Interviewer: The target is an NAD dependent epimerase/dehydratase family protein from Pseudomonadaceae, and the binder is an antibody Fv, with residues numbered sequentially along each chain.
Target: MRILLVGAGGFIGRHLHAALRAASHRVLASARRPDPAAPGDWCRLDLAELARDPQAFVWPEGVELVINAAGLLSTDGKQLHEVQHRGACALFELAAAHGARVLQISALGAEP
Starting heavy and light chains: VH: EVQLVESGGGLVQPKGSLKLSCAASGFTLSSYWMNWVRQAPGKGLEWVARIRSKSSNYVTYYADSVKDRFTISRDDSQSMLYLQMNNLKTEDTAMYYCVRGHFRYWGQGTSVTVSS VL: DIQMTQSPASLSASVGETVTITCRASGNDSGSYAWFQQKQGKSPQLLVYNDAALADGVPSRFSGSGSGTQYSLKINSLQPEDFGSYYCQHLSASGNTFGGGTKLEIK

A model of the two together, with the target as the first chain:
């Protein structure tokens, strides 16, 4: 399965990235600052930037599933809410426009 | 399969006009931004113009070097992209490429020579 | 407009070597960075987009990286098919700019 993993550089995201690759999925990992030494395929994606200008992000072809793991363990509660809401909405709209499903990761059960 | 085929290039004198066409197939043109990019002989790539998708109200953008002289347009019903070039200068001599959206798909180009 | 300063303008290397091509942006703006390969007489081909993502079919010996105003394309273990011209690009919603190009030649 072709998967876009948003927030793959964070604590939860790194574990998801490893598990998805171990299950033989084709994962494009994303982070605000991709680590060039990290294994796998990476791109830059910042949810705050996506909310401001969704068309500057080049949608990867063939993505079937988007998993959003961004900001799950941030200590900045107010900024986290703003990033999750605006960025996730932009991400959902892009995913819908390109025929991909979205899975939102949350510590306290996400609303669909 | 995505295909982009440019046409309408040729030899033209300075201050002349030329209209380039790009026939698009294998995708729904109205859903994509479209661009023109040019390359002078032996030189690098230069972005020329963009026209955004139907959902973005077809907003257009131009490089400073061609602003007010060139007009990008599209006919989504005929799957065509156009570049109207007016008041041509010798520095407009280049291969002109039709390019989809985020630059994944390029045509083969059409050659424009502006010479006395 | 963002200007892209690409270096070097030309580069000579042997098969099996690792090379790096760099671009500097004139400002730190919203947008994304890409890299293209162009063989003589052919249209450019996308290699890298969104700063680091490889386009489909591009070998893993290619990698893009960078942040802020500094961006690089690295080619590990050069193969004969890698010789040609390379261009960086900044893309935003309102426009884009290409670097001046790098001609990569076999030594």
């Amino acid at each position: 399965m072709r998967i876009l993993l948003v927030g793959a550089g964070g604590f939860i995201g790194r574990h998801l990235h490893a598990a998805l690759r171990a299950a033989s999925h084709r994962v494009l990992a994303s982070a605000r600052r991709p680590d060039p030494a990290a294994p796998g395929d990476w791109c830059r994606l910042d949810l705050a930037e996506l909310a401001r200008d969704p068309q500057a992000f080049v949608w990867p072809e063939g993505v079937e599933l988007v998993i959003n793991a961004a900001g799950l363990l941030s200590t900045d509660g107010k900024q986290l809410h703003e990033v999750q809401h605006r960025g996730a909405c932009a991400l959902f709209e892009l995913a819908a426009a390109h025929g991909a499903r979205v899975l939102q990761i949350s510590a306290l059960g996400a609303e669909p | 399969e995505v295909q982009l085929v440019e046409s309408g290039g040729g030899l033209v004198q300075p201050k002349g006009s030329l209209k380039l066409s790009c026939a698009a197939s294998g995708f729904t043109l109205s859903s994509y931004w479209m661009n023109w990019v040019r390359q002078a002989p032996g030189k690098g790539l230069e972005w020329v113009a963009r026209i955004r998708s139907k959902s973005s109200n077809y907003v257009t953008y131009y490089a400073d070097s061609v602003k007010d002289r060139f007009t990008i347009s599209r006919d989504d019903s005929q799957s065509m992209l156009y570049l109207q070039m007016n008041n041509l200068k010798t520095e407009d001599t280049a291969m002109y490429y039709c390019v989809r959206g985020h630059f994944r798909y390029w045509g083969q180009g059409t050659s424009v020579t502006v010479s006395s | 407009d963002i200007q892209m300063t690409q270096s070097p303008a030309s580069l000579s290397a042997s098969v099996g070597e690792t090379v790096t091509i760099t671009c500097r942006a004139s400002g730190n703006d919203s947008g994304s960075y890409a890299w293209f390969q162009q063989k003589q007489g052919k249209s450019p081909q996308l290699l890298v987009y969104n700063d680091a993502a490889l386009a489909d079919g591009v070998p893993s010996r290619f990698s893009g990286s960078g942040s802020g105003t500094q961006y690089s394309l690295k080619i590990n273990s050069l193969q004969p098919e890698d010789f040609g011209s390379y261009y960086c690009q900044h893309l935003s919603a309102s426009g884009n700019t290409f670097g001046g190009g790098t001609k990569l030649e076999i030594k």
All structures and changes in binding here are computed predictions, not measurements. The first mutant is light S32G + light Y49V. What do the old residues touch?

Designer: In the template, the side chain of light S32, in CDR-L1, hydrogen-bonds to the backbone of target A56. Light Y49, a framework residue, lies against target V58 and P60. The mutant is far inferior by the score, and the model no longer finds a binding arrangement it trusts. Both substitutions shrink the side chain, which probably costs contact. The template stays.

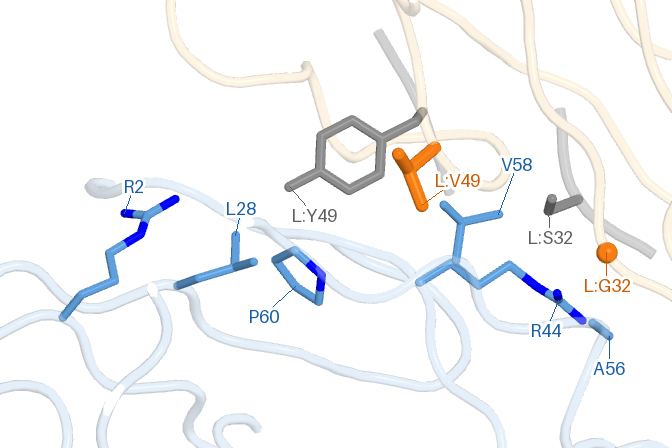
Light S32G + light Y49V beside target A56, V58 and P60, with old side chains gray, new ones orange and target residues blue. These views use one predicted model apiece and draw its polar contacts as dashes; the discussion ignores those that don't recur across predictions.

Interviewer: Now light N50G + light A53K, both in CDR-L2.

Designer: Light N50 is busy: it shares a backbone-to-backbone hydrogen bond with target R44, its side chain bonds to the backbone of V58, and it rests on F57 and V58. Light A53 touches L28 and pairs with W42 through backbone. Predicted affinity is far lower, with no reliable placement. Glycine has no side chain to replace asparagine's contacts, a likely part of the trouble, though the lysine came along too. The template is unchanged.

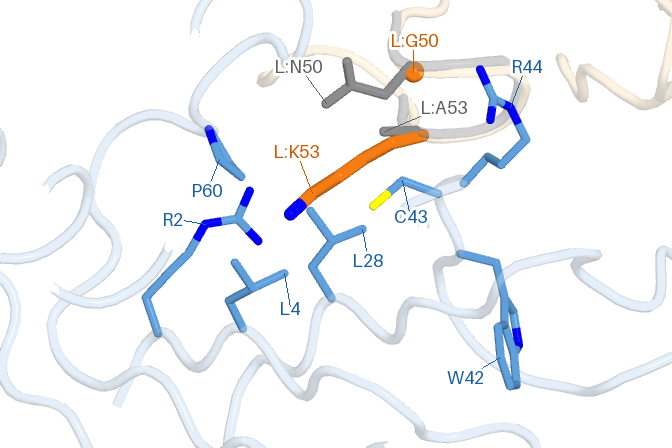
Light N50G + light A53K near target L28, W42 and R44.

Interviewer: Light S30T + light A52H next, in CDR-L1 and CDR-L2.

Designer: Both old residues have only marginal contacts, S30 with target E49 and A52 with W42 and C43. Even so, there is a large predicted loss, and the complex can't be placed with confidence. Such faint contacts don't explain a drop of that size. The template carries on as before.

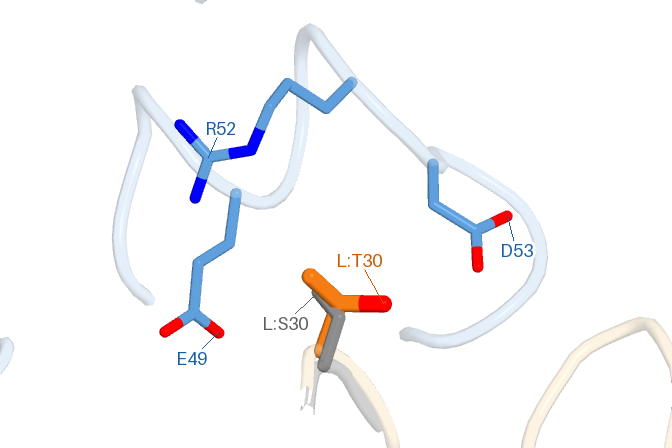
Light S30T near target E49, R52 and D53.

Interviewer: Then heavy R104N + light A53P.

Designer: Heavy R104, in CDR-H3, forms a salt bridge with target E61 and lies against it. Light A53 has the L28 and W42 contacts already described. The mutant is a much poorer predicted binder, again without a dependable pose. Asparagine is neutral, so it can't keep the salt bridge, which may contribute; proline's share can't be separated. We keep the template.

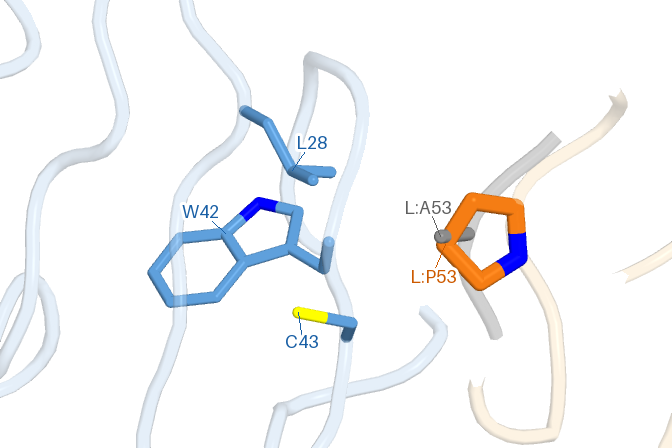
Light A53P near target L28, W42 and C43.

Interviewer: What about heavy W33D + heavy R52M, in CDR-H1 and CDR-H2?

Designer: Heavy W33 stacks against target Q55, while heavy R52 only grazes it. Computed binding is essentially level, so the template is retained. D33 now has just a slight contact with Q55, but M52 rests on it, and light N50 gains contact with C43. One plausible reading is that methionine's long side chain makes up for the lost tryptophan.

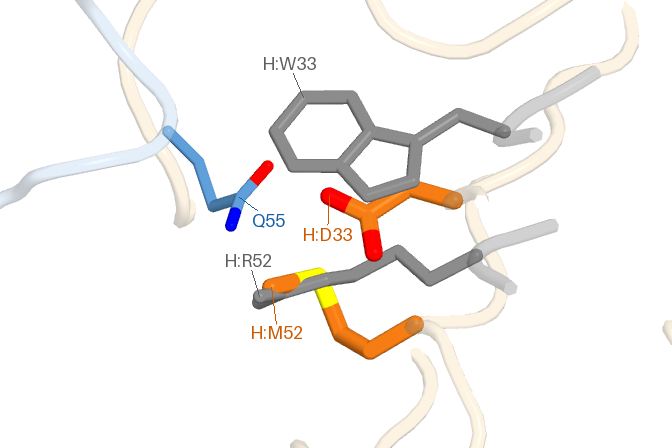
Heavy W33D + heavy R52M around target Q55.

Interviewer: Three light-chain substitutions together: Y49I + N50Y + D51R.

Designer: Y49 covers target V58 and P60, N50 holds R44 and V58, and D51 makes a salt bridge with R44. Predicted affinity falls a long way, and no trustworthy pose emerges. Arginine at 51 would put positive charge where a negative one had faced R44, a probable handicap, but the three changes can't be told apart. The template remains.

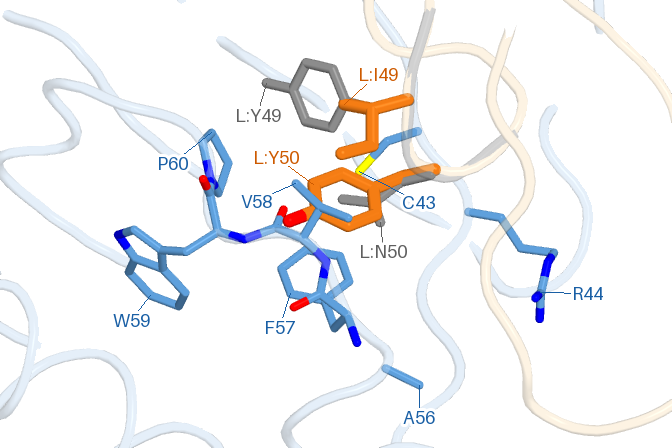
Light Y49I + light N50Y near target R44, V58 and P60.

Interviewer: And light G31W + Y49L + N50W?

Designer: Light G31, in CDR-L1, gives a backbone hydrogen bond to target R44; Y49 and N50 have the contacts just listed. By the score this one is far inferior, and its binding mode is unresolved. Two tryptophans are very large replacements for glycine and asparagine, so crowding is a reasonable suspicion. The template holds.

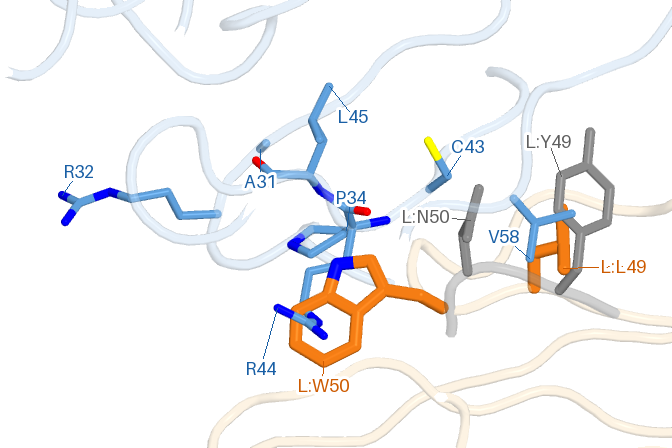
Light N50W + light Y49L near target C43, R44 and V58.

Interviewer: Light S92T + light A93S, in CDR-L3?

Designer: S92 has no steady contact with the target, and A93 only brushes D53. The mutant is superior by the score and becomes the template. S93 now hydrogen-bonds to target D53, while T92 still touches nothing steadily. Serine brings a hydroxyl that alanine lacks, which probably accounts for the new bond.

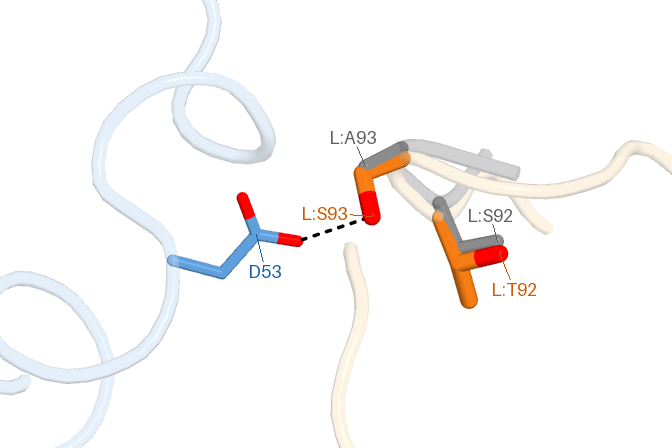
Light S92T + light A93S near target D53.

Interviewer: On that template, heavy R104Y + light S30G + light A52Y.

Designer: Heavy R104 bridges to target E61 and its side chain also hydrogen-bonds to the backbone of W59. Light S30 and A52 have slight contacts, S30 with E49 and R52, A52 with W42 and C43. Computed binding goes down sharply, with no pose to rely on. Tyrosine lacks arginine's positive charge for E61, a likely weakness, though three changes are mixed here. The template stands.

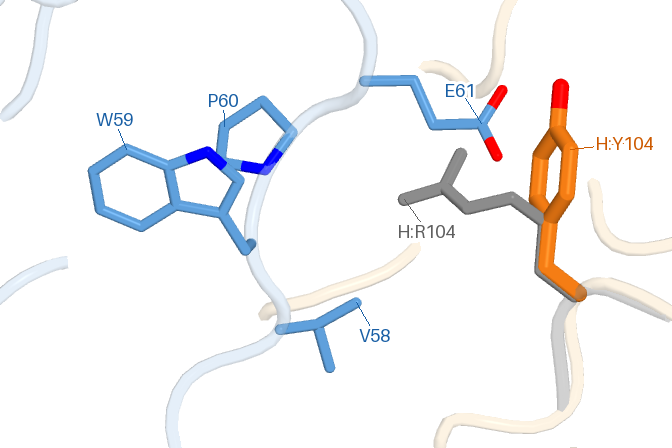
Heavy R104Y near target W59 and E61.

Interviewer: Heavy S31K + heavy R52Q?

Designer: Neither old residue, one in CDR-H1 and the other in CDR-H2, has a steady contact with the target in this template. The result is a plain predicted loss, so neither substitution is kept. K31 still makes no steady contact, and Q52 only skims Q55. The contacts don't explain the decline.

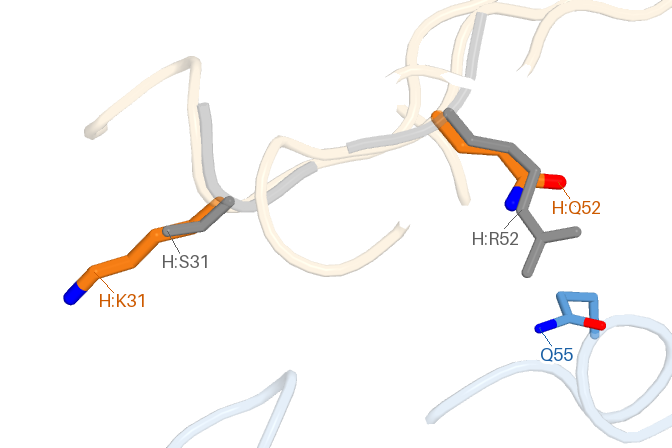
Heavy S31K + heavy R52Q near target Q55.

Interviewer: Next, heavy W33F + heavy R104Y + light A52Y.

Designer: W33 rests on target Q55, R104 engages E61 and W59, and light A52 lightly meets W42 and C43. It is a far poorer predicted binder, and the modelled complex is not dependable. Losing the arginine's charge opposite E61 again fits the result, without proving which substitution is responsible. The template doesn't move.

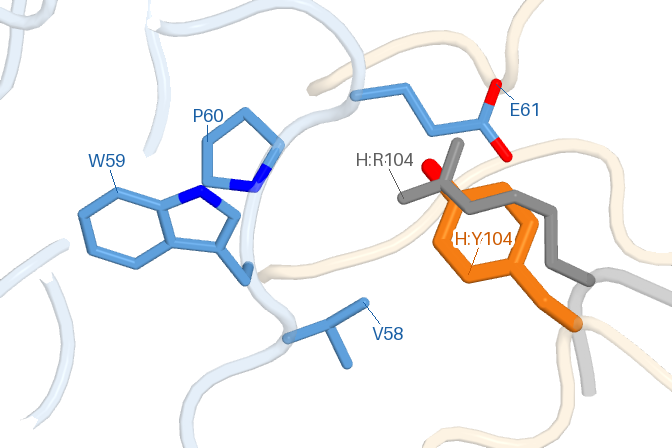
Heavy R104Y near target V58, W59 and E61.

Interviewer: Light G31E + light N50D puts two acids near target R44.

Designer: It does. G31 and N50 both reach R44 through backbone hydrogen bonds, and N50's side chain also bonds to the backbone of V58. There is a large predicted loss, and no confident arrangement. Added negative charge near an arginine evidently isn't enough in this pair; swapping N50's amide for an acid may upset its polar contacts. The template is kept.

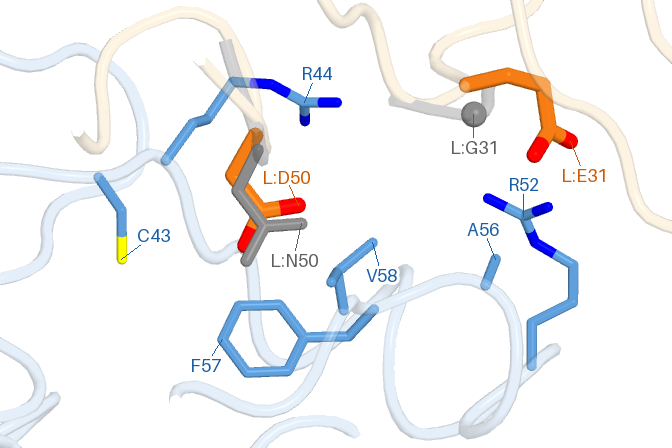
Light G31E + light N50D near target R44, F57 and V58.

Interviewer: Light S30R + light N50Y?

Designer: S30 has faint contact with target E49 and R52, whereas N50 spans R44, F57 and V58. Predicted affinity is far lower, and the model can't settle the pose. Tyrosine is much bulkier than asparagine and may not fit the same space, but R30 could also matter. The template is untouched.

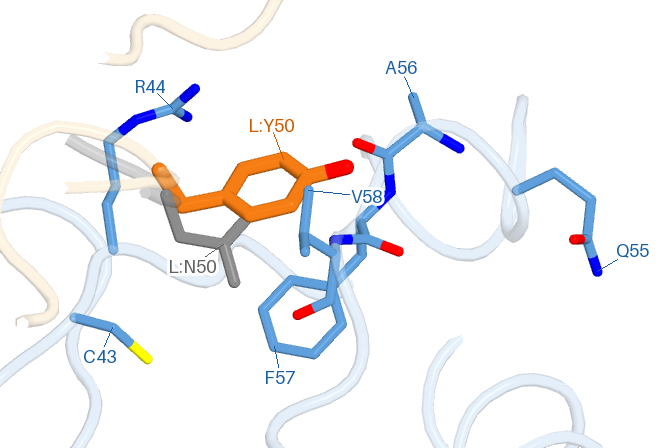
Light N50Y near target R44, F57 and V58.

Interviewer: Light S30G + D51A + A52Y. That removes an acid that pairs with target R44.

Designer: Yes, D51 has a salt bridge with R44, while S30 and A52 touch the target only slightly. Yet the mutant is far superior by the score, and all three substitutions enter the template. Y52 now lies across target P34, W42, C43 and R44, and its side chain hydrogen-bonds to the backbone of P34. A51 still rests on R44, but G31's backbone bond to R44 and A53's contact with C43 disappear. The broad aromatic side chain at 52 likely outweighs those losses, though the trio was only tested together.

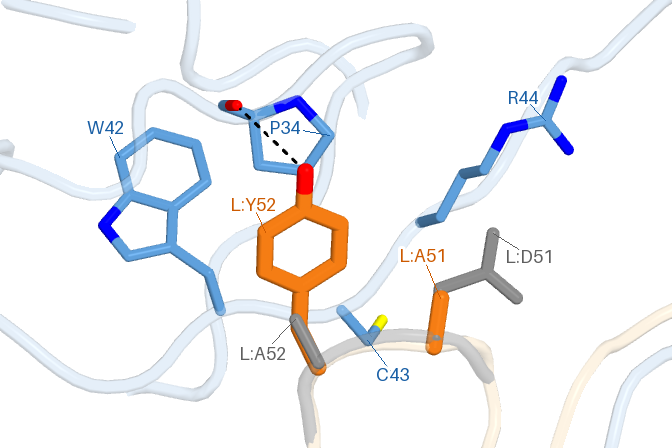
Light D51A + light A52Y near target P34, W42, C43 and R44.

Interviewer: From there, light G30L + light Y52K.

Designer: G30 barely meets target E49; Y52 has the broad contacts just described. Computed binding drops steeply, and no credible pose remains. Lysine has no aromatic ring to cover that surface, which probably hurts, with L30's part unknown. The template keeps G30 and Y52.

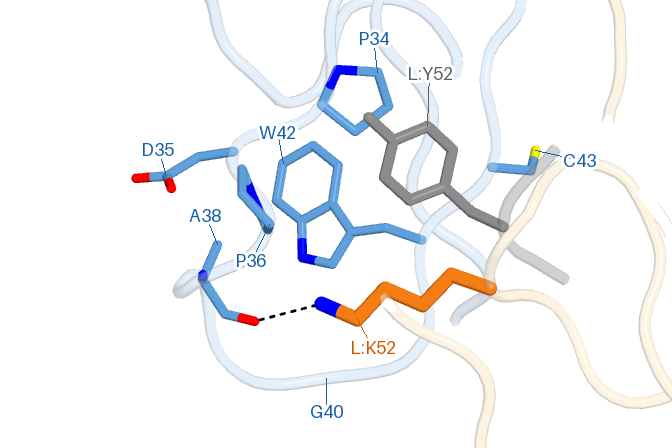
Light Y52K near target P34, W42 and C43.

Interviewer: Light S32F + light Y49S?

Designer: S32's side chain bonds to the backbone of target A56, and Y49 covers V58 and P60. The mutant is far inferior by the score, and the binder sits differently on the target. F32 lies against F57 and V58, while S49 only skims V58, W59, P60 and E61. Phenylalanine can't replace serine's hydrogen bond, and serine is small for tyrosine's place; together, that may be why. The template is retained.

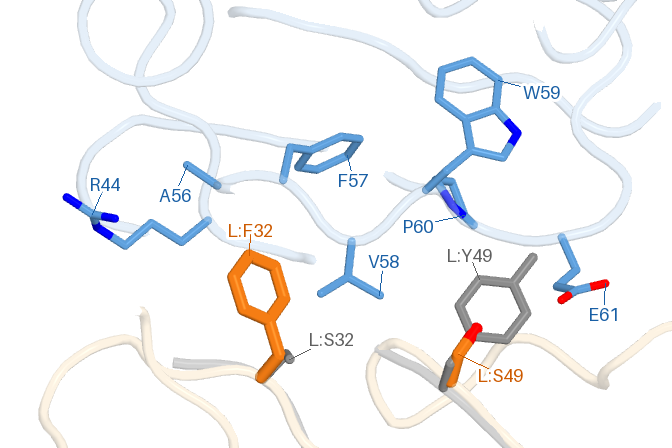
Light S32F + light Y49S near target A56, F57, V58 and P60.

Interviewer: Heavy L29F + heavy R52Q, with R52Q now in different company.

Designer: L29, in CDR-H1, has no steady target contact, and R52 just grazes Q55. This mutant is a better predicted binder, so both substitutions join the template. Neither new residue holds the target steadily; instead, heavy R100 gains a salt bridge with E61. That opposite-charge pairing may help, but the contacts don't show how the substitutions bring it about.

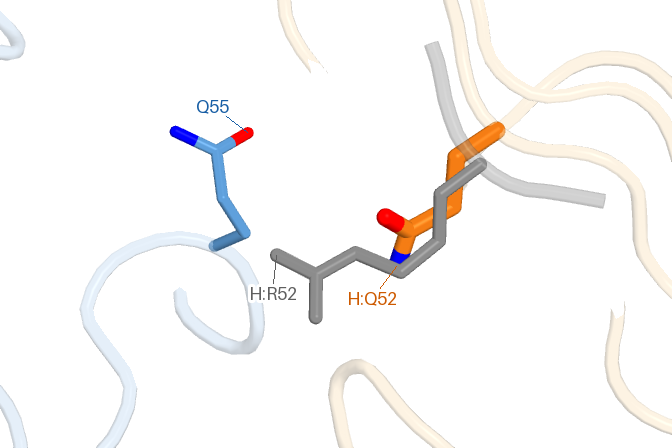
Heavy R52Q near target Q55.

Interviewer: And heavy S56K + heavy N57S, in CDR-H2?

Designer: Neither old residue steadily touches the target. Predicted affinity is about the same, so the template stays as it is. K56 rests on Q55 and heavy Q52 hydrogen-bonds to it, but the R100 salt bridge with E61 is lost. Those changes plausibly offset each other.

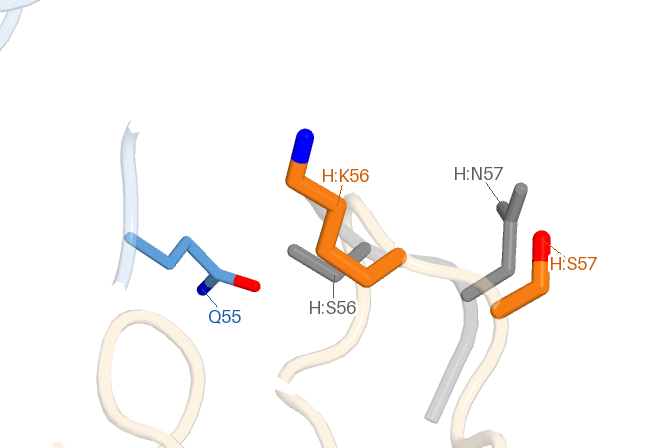
Heavy S56K + heavy N57S near target Q55.

Interviewer: Which design finishes best?

Designer: The template with heavy L29F + R52Q and light S30G + D51A + A52Y + S92T + A93S. Its predicted advantage over the starting design is large.
Best heavy and light chains: VH: EVQLVESGGGLVQPKGSLKLSCAASGFTFSSYWMNWVRQAPGKGLEWVARIQSKSSNYVTYYADSVKDRFTISRDDSQSMLYLQMNNLKTEDTAMYYCVRGHFRYWGQGTSVTVSS VL: DIQMTQSPASLSASVGETVTITCRASGNDGGSYAWFQQKQGKSPQLLVYNAYALADGVPSRFSGSGSGTQYSLKINSLQPEDFGSYYCQHLTSSGNTFGGGTKLEIK

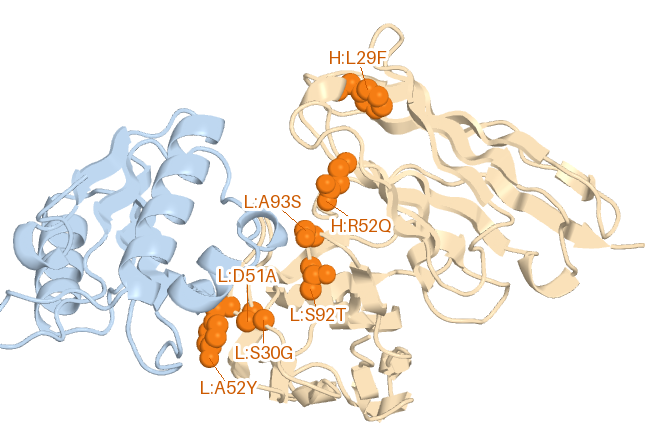
The whole final complex, with the target pale blue, the binder pale orange and the side chains changed from the start shown as orange spheres.

Interviewer: So what does this target want from a binder?

Designer: The predictions favor a light chain that does most of the gripping. Keep asparagine at light 50: glycine, tyrosine, tryptophan and aspartate all appear in mutants that fare far worse, though always with other substitutions. Keep tyrosine at light 49, a large aromatic over target V58 and P60, and a small hydroxyl at light 32 for the backbone of A56. Glycine at light 31 and alanine at 53 also look worth keeping, since large, charged or rigid replacements there occur only in losing combinations.

At light 52, tyrosine suits the surface formed by target P34, W42, C43 and R44, but its success came with S30G and D51A; it also appears in two failures that include heavy R104Y. At light 93, a small polar residue that can reach target D53 is favored.

On the heavy chain, target E61 calls for positive charge: keep R104, and R100 where it can reach. Heavy 33 and 52, around Q55, look more forgiving, but R52Q fares differently with different partners. Above all, avoid giving up the charge opposite E61 or crowding light 50.